The target is an HPr domain-containing protein from Eubacteriales.

Target sequence: MPEAVAEELCVKFRNIDEIQGFAKAVNQFDGDVDLKQGRITIDAKSLLGICSMNIEEEMELQVFNGDAEELKELIKKFLV

Starting nanobody, numbered sequentially along the chain: QVQLQESGGGLVQAGGSLRLSCAASGTILSLYSTGWYRQAPGKQREWVAGITRQGTLLYADFVKGRFTISRDNAKNTVFLQMNSLKPEDTAVYYCNRRDRRRGGRDGPWGKGTQVTVSS

In silico complex, binder last:
Amino acid sequence: MPEAVAEELCVKFRNIDEIQGFAKAVNQFDGDVDLKQGRITIDAKSLLGICSMNIEEEMELQVFNGDAEELKELIKKFLV
Amino acid sequence: QVQLQESGGGLVQAGGSLRLSCAASGTILSLYSTGWYRQAPGKQREWVAGITRQGTLLYADFVKGRFTISRDNAKNTVFLQMNSLKPEDTAVYYCNRRDRRRGGRDGPWGKGTQVTVSS
């Protein structure tokens, strides 16, 4: 059983404007993207979902479908 | 219990074709995104193709024009039609269903199906 060997991507937001910018950037990406914090996982394209997390802490970003390098370029200013 | 079982792999000459199947039990695949991944010995697992919950079909650049993902809802099965196969396509191929409770790529992976392309 193979482990996923994807790069671990983490994002952090300093204010609501960054969250809105992040959501806009991720929504331009055609693939499936999740944000994960502890045992909670939400759709990274959902602004409401992002705001329901502990936004003062880092969140892990996982690409399920799509080119992760393309996404990294779109969101690079939010990466930790 | 959600279970995904990959099949359809084998040994084929370069230029040949194979059709992989991902049969599911304990879930309805059409309600979720499904992805195909592959892993060659000594390499990282890489995304190959996906079908989103909304039905959008997505392909990695290295398989563009050669592979086609599809879904048969009556059989609860997702397929990967692989044409114009090359030796570099040799890998174990896995399907996975997006699962936001555990993270889409954190769930149990199946054993996969071996694809070997000879030159």
């Amino acid at each position: 059983m193979p482990e996923a060997v994807a790069e671990e991507l983490c994002v952090k937001f300093r204010n609501i404007d960054e969250i809105q910018g992040f959501a806009k950037a991720v929504n331009q990406f055609d693939g499936d993207v999740d944000l994960k914090q502890g045992r909670i996982t939400i759709d990274a394209k959902s602004l409401l979902g992002i705001c329901s997390m502990n936004i003062e802490e880092e969140m892990e970003l996982q690409v399920f479908n799509g080119d992760a390098e393309e996404l990294k370029e779109l969101i690079k200013k939010f990466l930790v | 219990q959600v279970q995904l079982q990959e099949s359809g792999g084998g040994l084929v000459q370069a230029g040949g074709s194979l059709r992989l199947s991902c049969a599911a039990s304990g879930t309805i695949l059409s309600l979720y995104s499904t992805g195909w991944y592959r892993q060659a010995p000594g390499k990282q697992r890489e995304w190959v193709a996906g079908i989103t919950r909304q039905g959008t079909l997505l392909y990695a650049d290295f398989v563009k024009g050669r592979f086609t993902i599809s879904r048969d809802n009556a059989k609860n099965t997702v397929f990967l039609q692989m044409n114009s196969l090359k030796p570099e396509d040799t890998a174990v191929y896995y399907c996975n269903r997006r699962d936001r409770r555990r993270g889409g790529r954190d769930g149990p992976w199946g054993k996969g199906t071996q694809v070997t392309v000879s030159s």

All structures and binding outcomes here are computed predictions, not measurements.

Introduced into the starting binder, p.Pro108Val is a predicted setback for binding. The CDR3 proline only grazes target Met1, and valine makes no lasting contact. Elsewhere, binder Arg98 loses its salt bridge to target Asp43. Because proline restricts the backbone, its likely role is to hold the loop in shape.

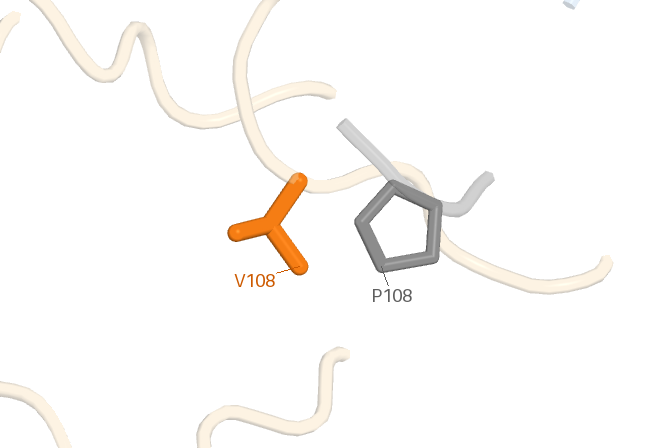
Close-up of p.Pro108Val with the old binder laid onto the new pose, old side chain gray and new orange; target residues, blue in other close-ups, are too distant to appear. Here and below, any dashes link polar atoms that lie close in one sampled model; the description keeps to bonds found in a majority of the models.

Following p.Arg98Tyr, the complex is predicted to be less stable. This CDR3 arginine forms salt bridges with target Asp32, Asp34 and Asp43, hydrogen-bonds to the Val33 backbone and lies against Asp32 and Phe64. Tyrosine still touches Phe64 and hydrogen-bonds to Asp34, while binder Tyr37 gains packing against Phe64. A neutral ring, however, seems a poor substitute for a positive charge among acidic side chains.

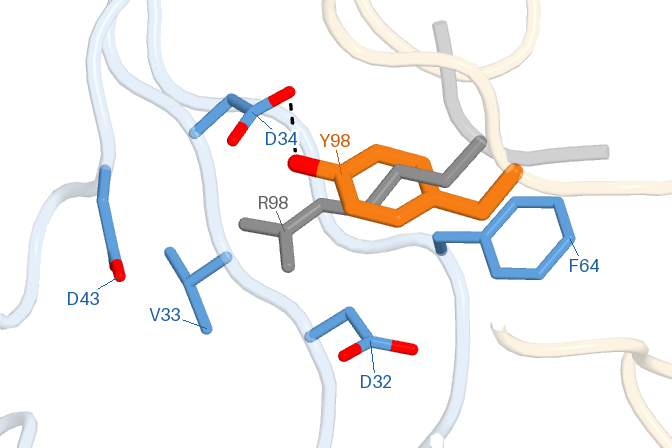
The p.Arg98Tyr site with target Asp32, Val33, Asp34, Asp43 and Phe64.

Modeling places p.Arg105Lys about level with the best design so far, still the starting binder. In CDR3, arginine brushes target Ala6, Glu7 and Gln62 through Phe64, whereas lysine rests against Ala4 and Gln62. Both are long, flexible and positive, which may explain the similar result. The mutation is not kept.

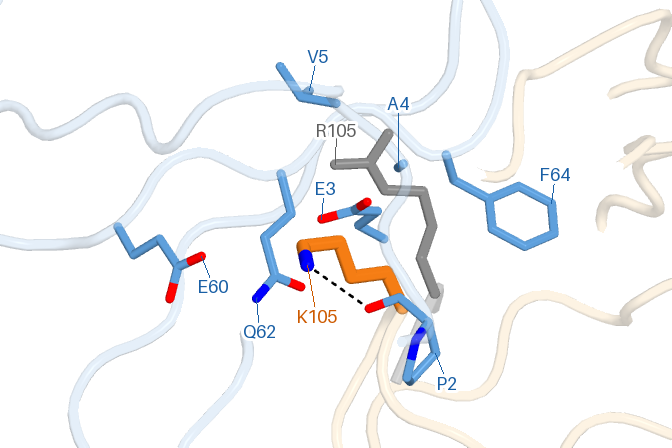
The p.Arg105Lys site with target residues including Ala4, Gln62 and Phe64.

In the same binder, p.Arg98Leu is expected to weaken binding. The nanobody docks differently, leaving leucine only faintly in touch with target Leu48, Gly49 and Ser52. Like tyrosine, leucine cannot form salt bridges, which suggests that arginine's hold on the aspartates helps orient the whole binder.

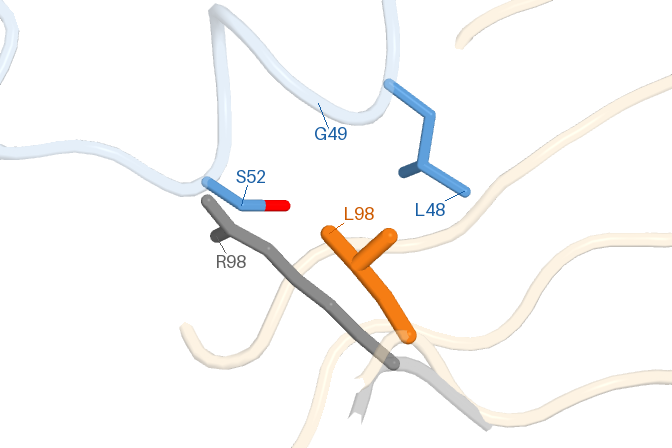
View of p.Arg98Leu with target Leu48, Gly49 and Ser52, the old binder laid onto the new pose.

With p.Ser33Thr, the predicted complex is far less stable. Binder Ser33, in CDR1, hydrogen-bonds to target Asp32 and sits against Phe64, but the threonine variant cannot be placed reliably on the target. Threonine keeps the hydroxyl and adds just a methyl group, so the site appears to have very little spare room.

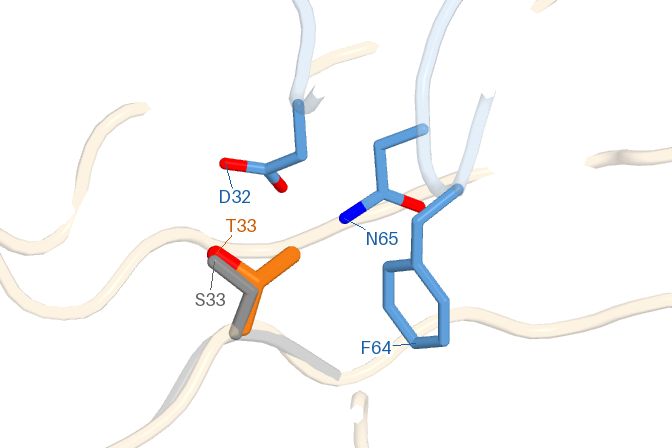
The p.Ser33Thr variant laid onto the earlier pose, with target Asp32, Phe64 and Asn65.

Predicted binding for p.Ser33Asp falls far below that of the best design so far, and no dependable binding mode emerges. A carboxylate replaces the hydroxyl that bonded to target Asp32. Charge repulsion could contribute, but neutral threonine also fares badly, so added bulk is the simpler inference.

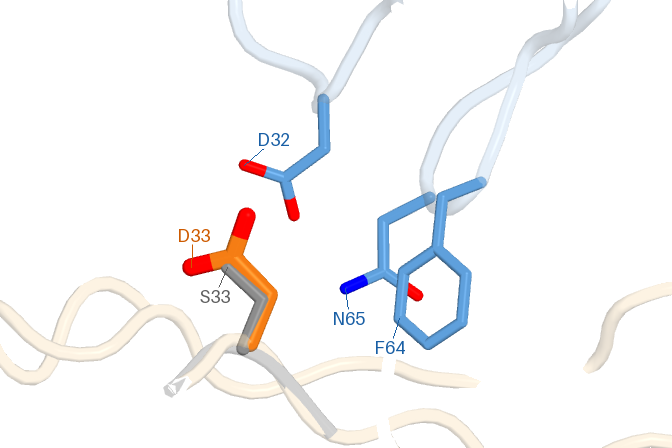
The p.Ser33Asp variant laid onto the earlier pose, with target Asp32, Phe64 and Asn65.

Introduced into CDR3, p.Arg97Val is a predicted improvement for binding. Arginine and valine both make only marginal contact with target Phe64, and binder Arg100 even loses a backbone hydrogen bond to target Thr41, so the contacts do not explain the gain. Valine favors extended backbones and may steady the base of the loop. Val97 is carried forward.

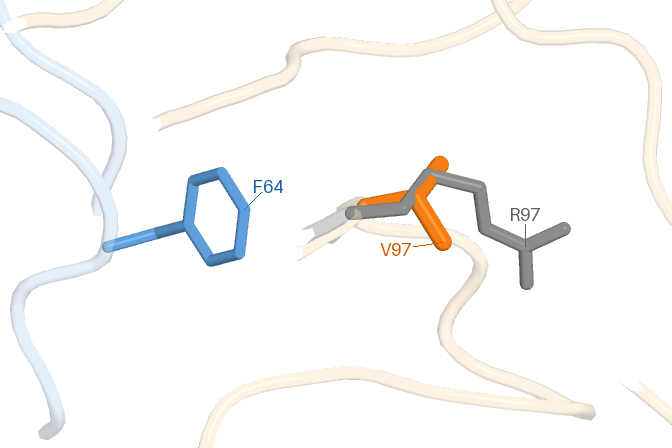
The p.Arg97Val site with target Phe64.

Following p.Ser33Gly, the modeled complex is less stable than that of the Val97 design. Glycine gives up the hydrogen bond to target Asp32 and the packing against Phe64. Binder Thr52 gains contact with Asp32, and binder Arg53 forms a salt bridge with target Asp43, without making up the loss. The milder penalty compared with threonine or aspartate fits a tight site where the hydroxyl is also useful.

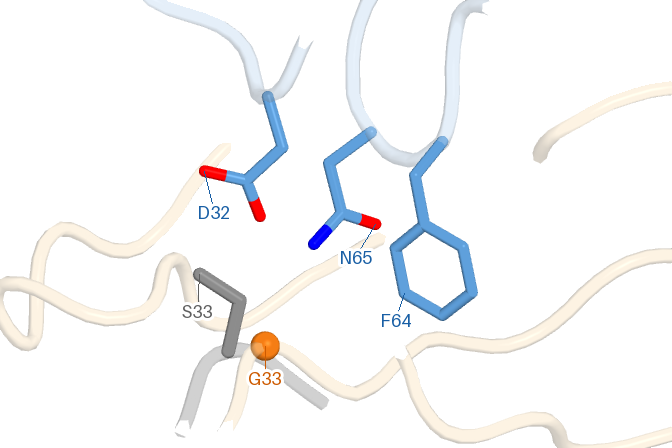
The p.Ser33Gly site with target Asp32, Phe64 and Asn65.

The prediction for p.Asp106Leu puts it below the best design so far. This CDR3 aspartate forms a salt bridge with target Lys36 and a hydrogen bond with Gln62, whereas leucine merely skims Glu3 and Phe64. The binder shifts, and its Arg98 loses contact with target Asp32 and the bond to Val33. Binder Tyr37, Ile51 and Arg53 gain contacts with target Phe64, Asn65 and Asp32, respectively, but these do not compensate. The aspartate probably helps fix the loop in position.

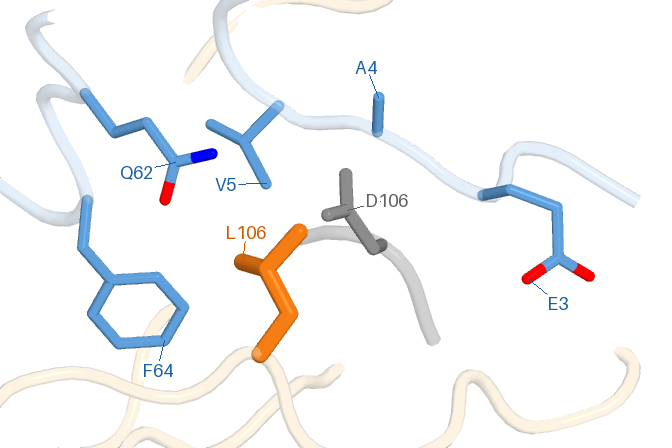
View of p.Asp106Leu with target residues including Glu3, Gln62 and Phe64, the old binder laid onto the new pose.

In CDR2, p.Leu58His is a large predicted setback. Leucine lies against target Asp30, while the histidine variant has no trustworthy docked arrangement. Although a polar ring might seem a good partner for aspartate, leucine's shape may matter more here. The contacts leave the size of the loss unexplained.

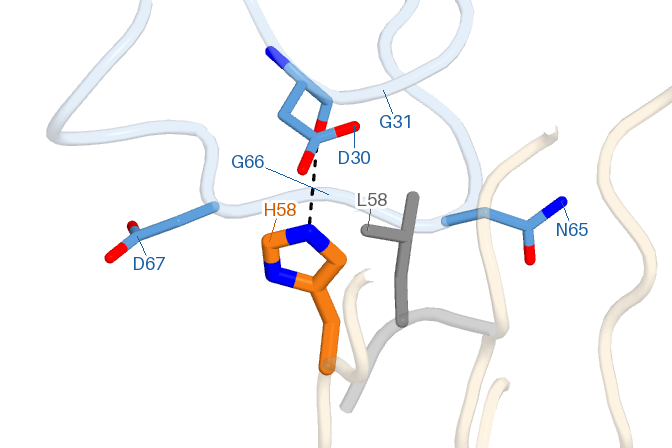
The p.Leu58His site with target Asp30, Gly31, Asn65, Gly66 and Asp67.

After p.Arg105Ile, the complex is computed to be more stable. In the Val97 design, binder Arg105 hydrogen-bonds to the backbone of target Val63 and lies against Phe64. Isoleucine drops the hydrogen bond but keeps the packing. A compact hydrophobic group plausibly suits the aromatic ring better than flexible, charged arginine or lysine, which performed alike earlier. Ile105 joins Val97 in the best design so far.

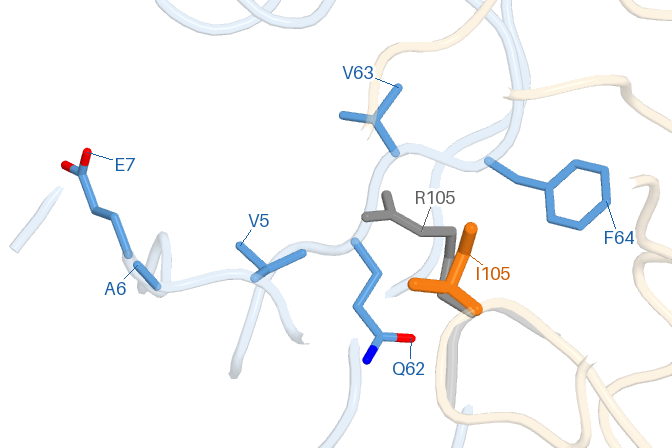
The p.Arg105Ile site with target residues including Gln62, Val63 and Phe64.

Modeling places the reversion p.Val97Arg far below the best design so far. Either residue only grazes target Phe64. Binder Gln44 gains packing and a hydrogen bond with target Val5, while binder Arg100 loses a salt bridge to target Asp34. Valine is thus favored with either arginine or isoleucine at binder position 105, probably through an indirect effect on CDR3, and it stays.

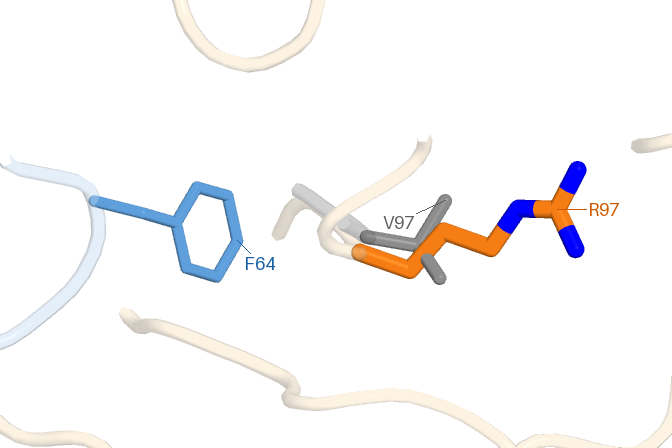
The p.Val97Arg site with target Phe64.

Introduced into the Val97/Ile105 design, p.Ser33Gln is expected to impair binding severely, and the model finds no convincing placement. Glutamine can donate hydrogen bonds, but it is probably too long for the space where serine meets target Asp32 and Phe64.

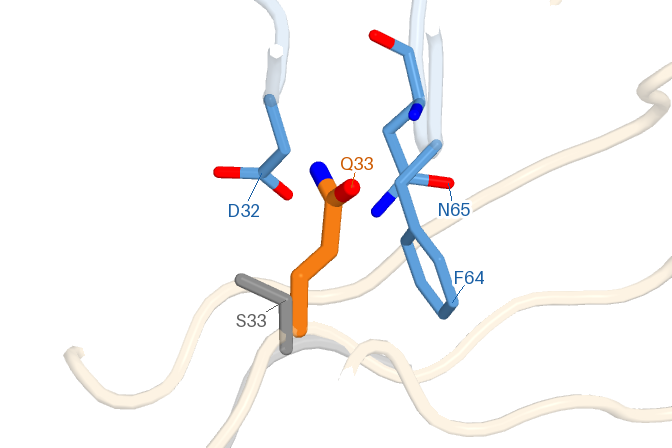
The p.Ser33Gln variant laid onto the earlier pose, with target Asp32, Phe64 and Asn65.

Following p.Arg98Gly, the predicted complex is far less stable, and its geometry is uncertain. Glycine has no side chain to pair with target Asp32, Asp34 and Asp43 or to cover Phe64. Together with the tyrosine and leucine variants, this suggests that both the charge and the reach of arginine matter.

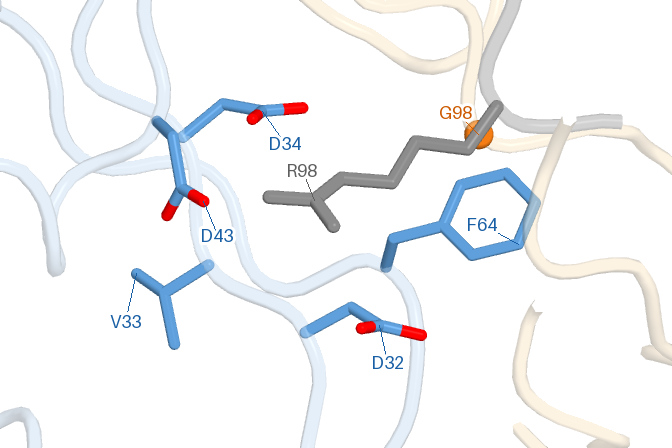
The p.Arg98Gly variant laid onto the earlier pose, with target Asp32, Val33, Asp34, Asp43 and Phe64.

Predicted binding for p.Ile51Val is roughly level with the best design so far. Both CDR2 residues have only a glancing contact with target Asn65, so trimming a carbon appears to cost little. Isoleucine is retained.

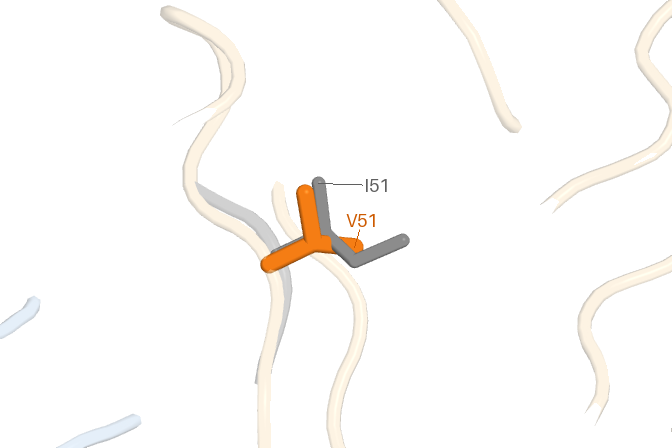
The p.Ile51Val site, with no target residue near enough to be drawn.

At the same position, p.Ile51Thr is an essentially neutral change for predicted binding. Threonine brushes target Asp32 as well as Asn65, but its hydroxyl makes no hydrogen bond to either. The side chain here seems to contribute little to the interface, and Ile51 again remains.

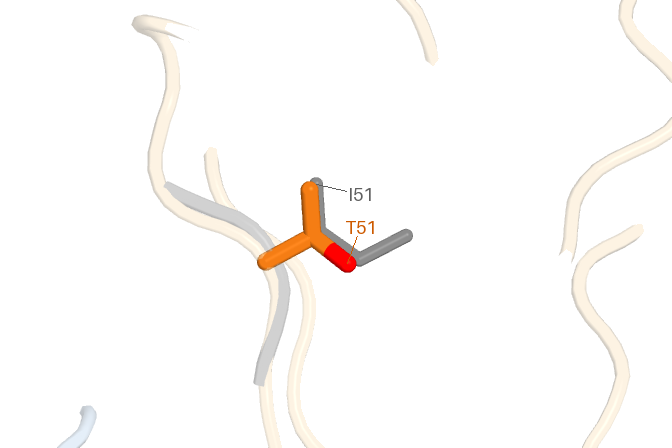
The p.Ile51Thr site, with no target residue near enough to be drawn.

With p.Ser33Asn, the modeled complex is far less stable, and the binder has no well-defined position. Asparagine resembles aspartate in size but is uncharged, and it still cannot stand in for serine beside target Asp32 and Phe64. This strengthens the inference that crowding is the main problem.

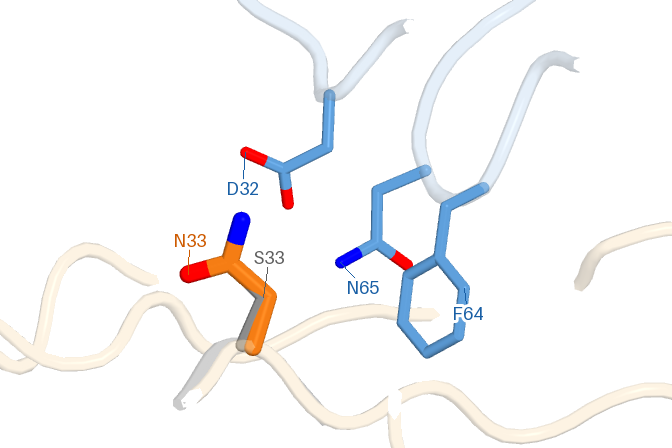
The p.Ser33Asn variant laid onto the earlier pose, with target Asp32, Phe64 and Asn65.

The prediction for p.Gly35Tyr lies far below the best design so far. This CDR1 glycine lightly touches target Phe64 and Asn65, and the tyrosine variant yields no reliable complex. A residue with few contacts may still be valuable for the room it leaves, which a large ring would fill.

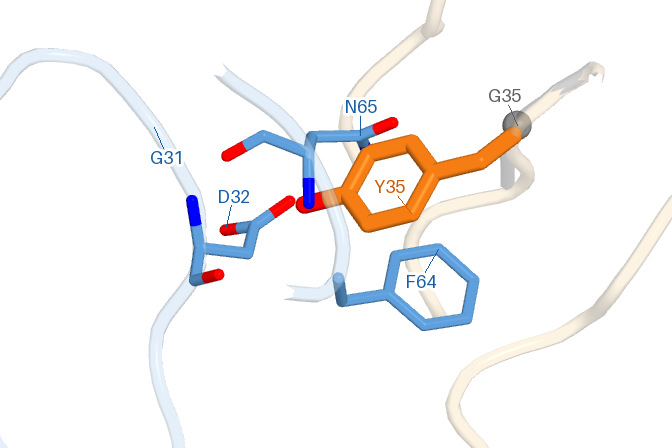
The p.Gly35Tyr variant laid onto the earlier pose, with target Gly31, Asp32, Phe64 and Asn65.

Introduced into CDR2, p.Gly50Leu is a major predicted setback for binding. Glycine just reaches target Asn65, and with leucine the docking becomes uncertain. As at binder position 35, a side chain probably obstructs the target's close approach.

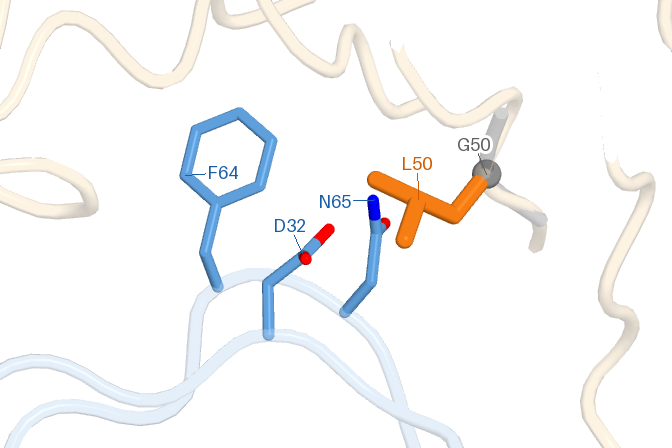
The p.Gly50Leu variant laid onto the earlier pose, with target Asp32, Phe64 and Asn65.

The best design overall is p.Arg97Val/p.Arg105Ile, which has a confidently modeled interface and is predicted to bind far better than the starting nanobody.

Final sequence: QVQLQESGGGLVQAGGSLRLSCAASGTILSLYSTGWYRQAPGKQREWVAGITRQGTLLYADFVKGRFTISRDNAKNTVFLQMNSLKPEDTAVYYCNVRDRRRGGIDGPWGKGTQVTVSS

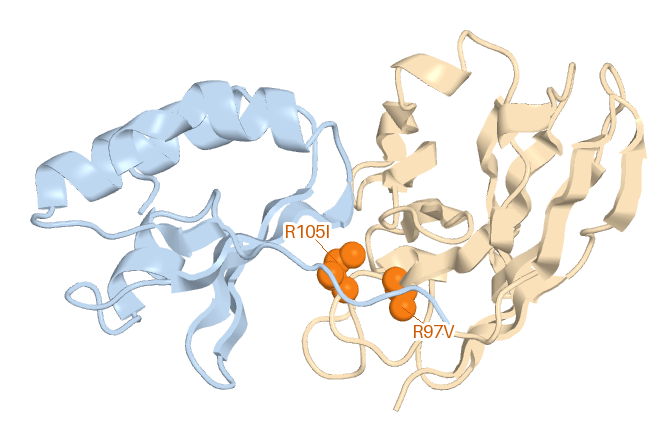
The whole final complex, with the target pale blue, the binder pale orange and the side chains of p.Arg97Val/p.Arg105Ile as orange spheres.

Against this target, the predictions favor a binder that pairs with the acidic patch and fits closely around Phe64 and Asn65. Arginine at binder position 98 engages target Asp32, Asp34 and Asp43, supported by binder Arg100 at Asp34, while binder Asp106 supplies the opposite charge for target Lys36. Target Phe64 is best met by the small hydroxyl-bearing Ser33, which also bonds to Asp32, and by hydrophobic Ile105. Binder Thr34, Tyr37, Trp47 and Asn96 add contacts around Phe64 and Asn65, and other framework residues cover the target's N-terminus, although none of these is tested by mutation.

The predictions also favor leucine at binder position 58 against target Asp30, and Val97 and Pro108, which probably shape CDR3. Binder position 51 accepts isoleucine, valine or threonine. The changes to avoid are enlarging Ser33 or removing its hydroxyl, putting bulky side chains in place of Gly35 or Gly50, and stripping the charge from Arg98 or Asp106.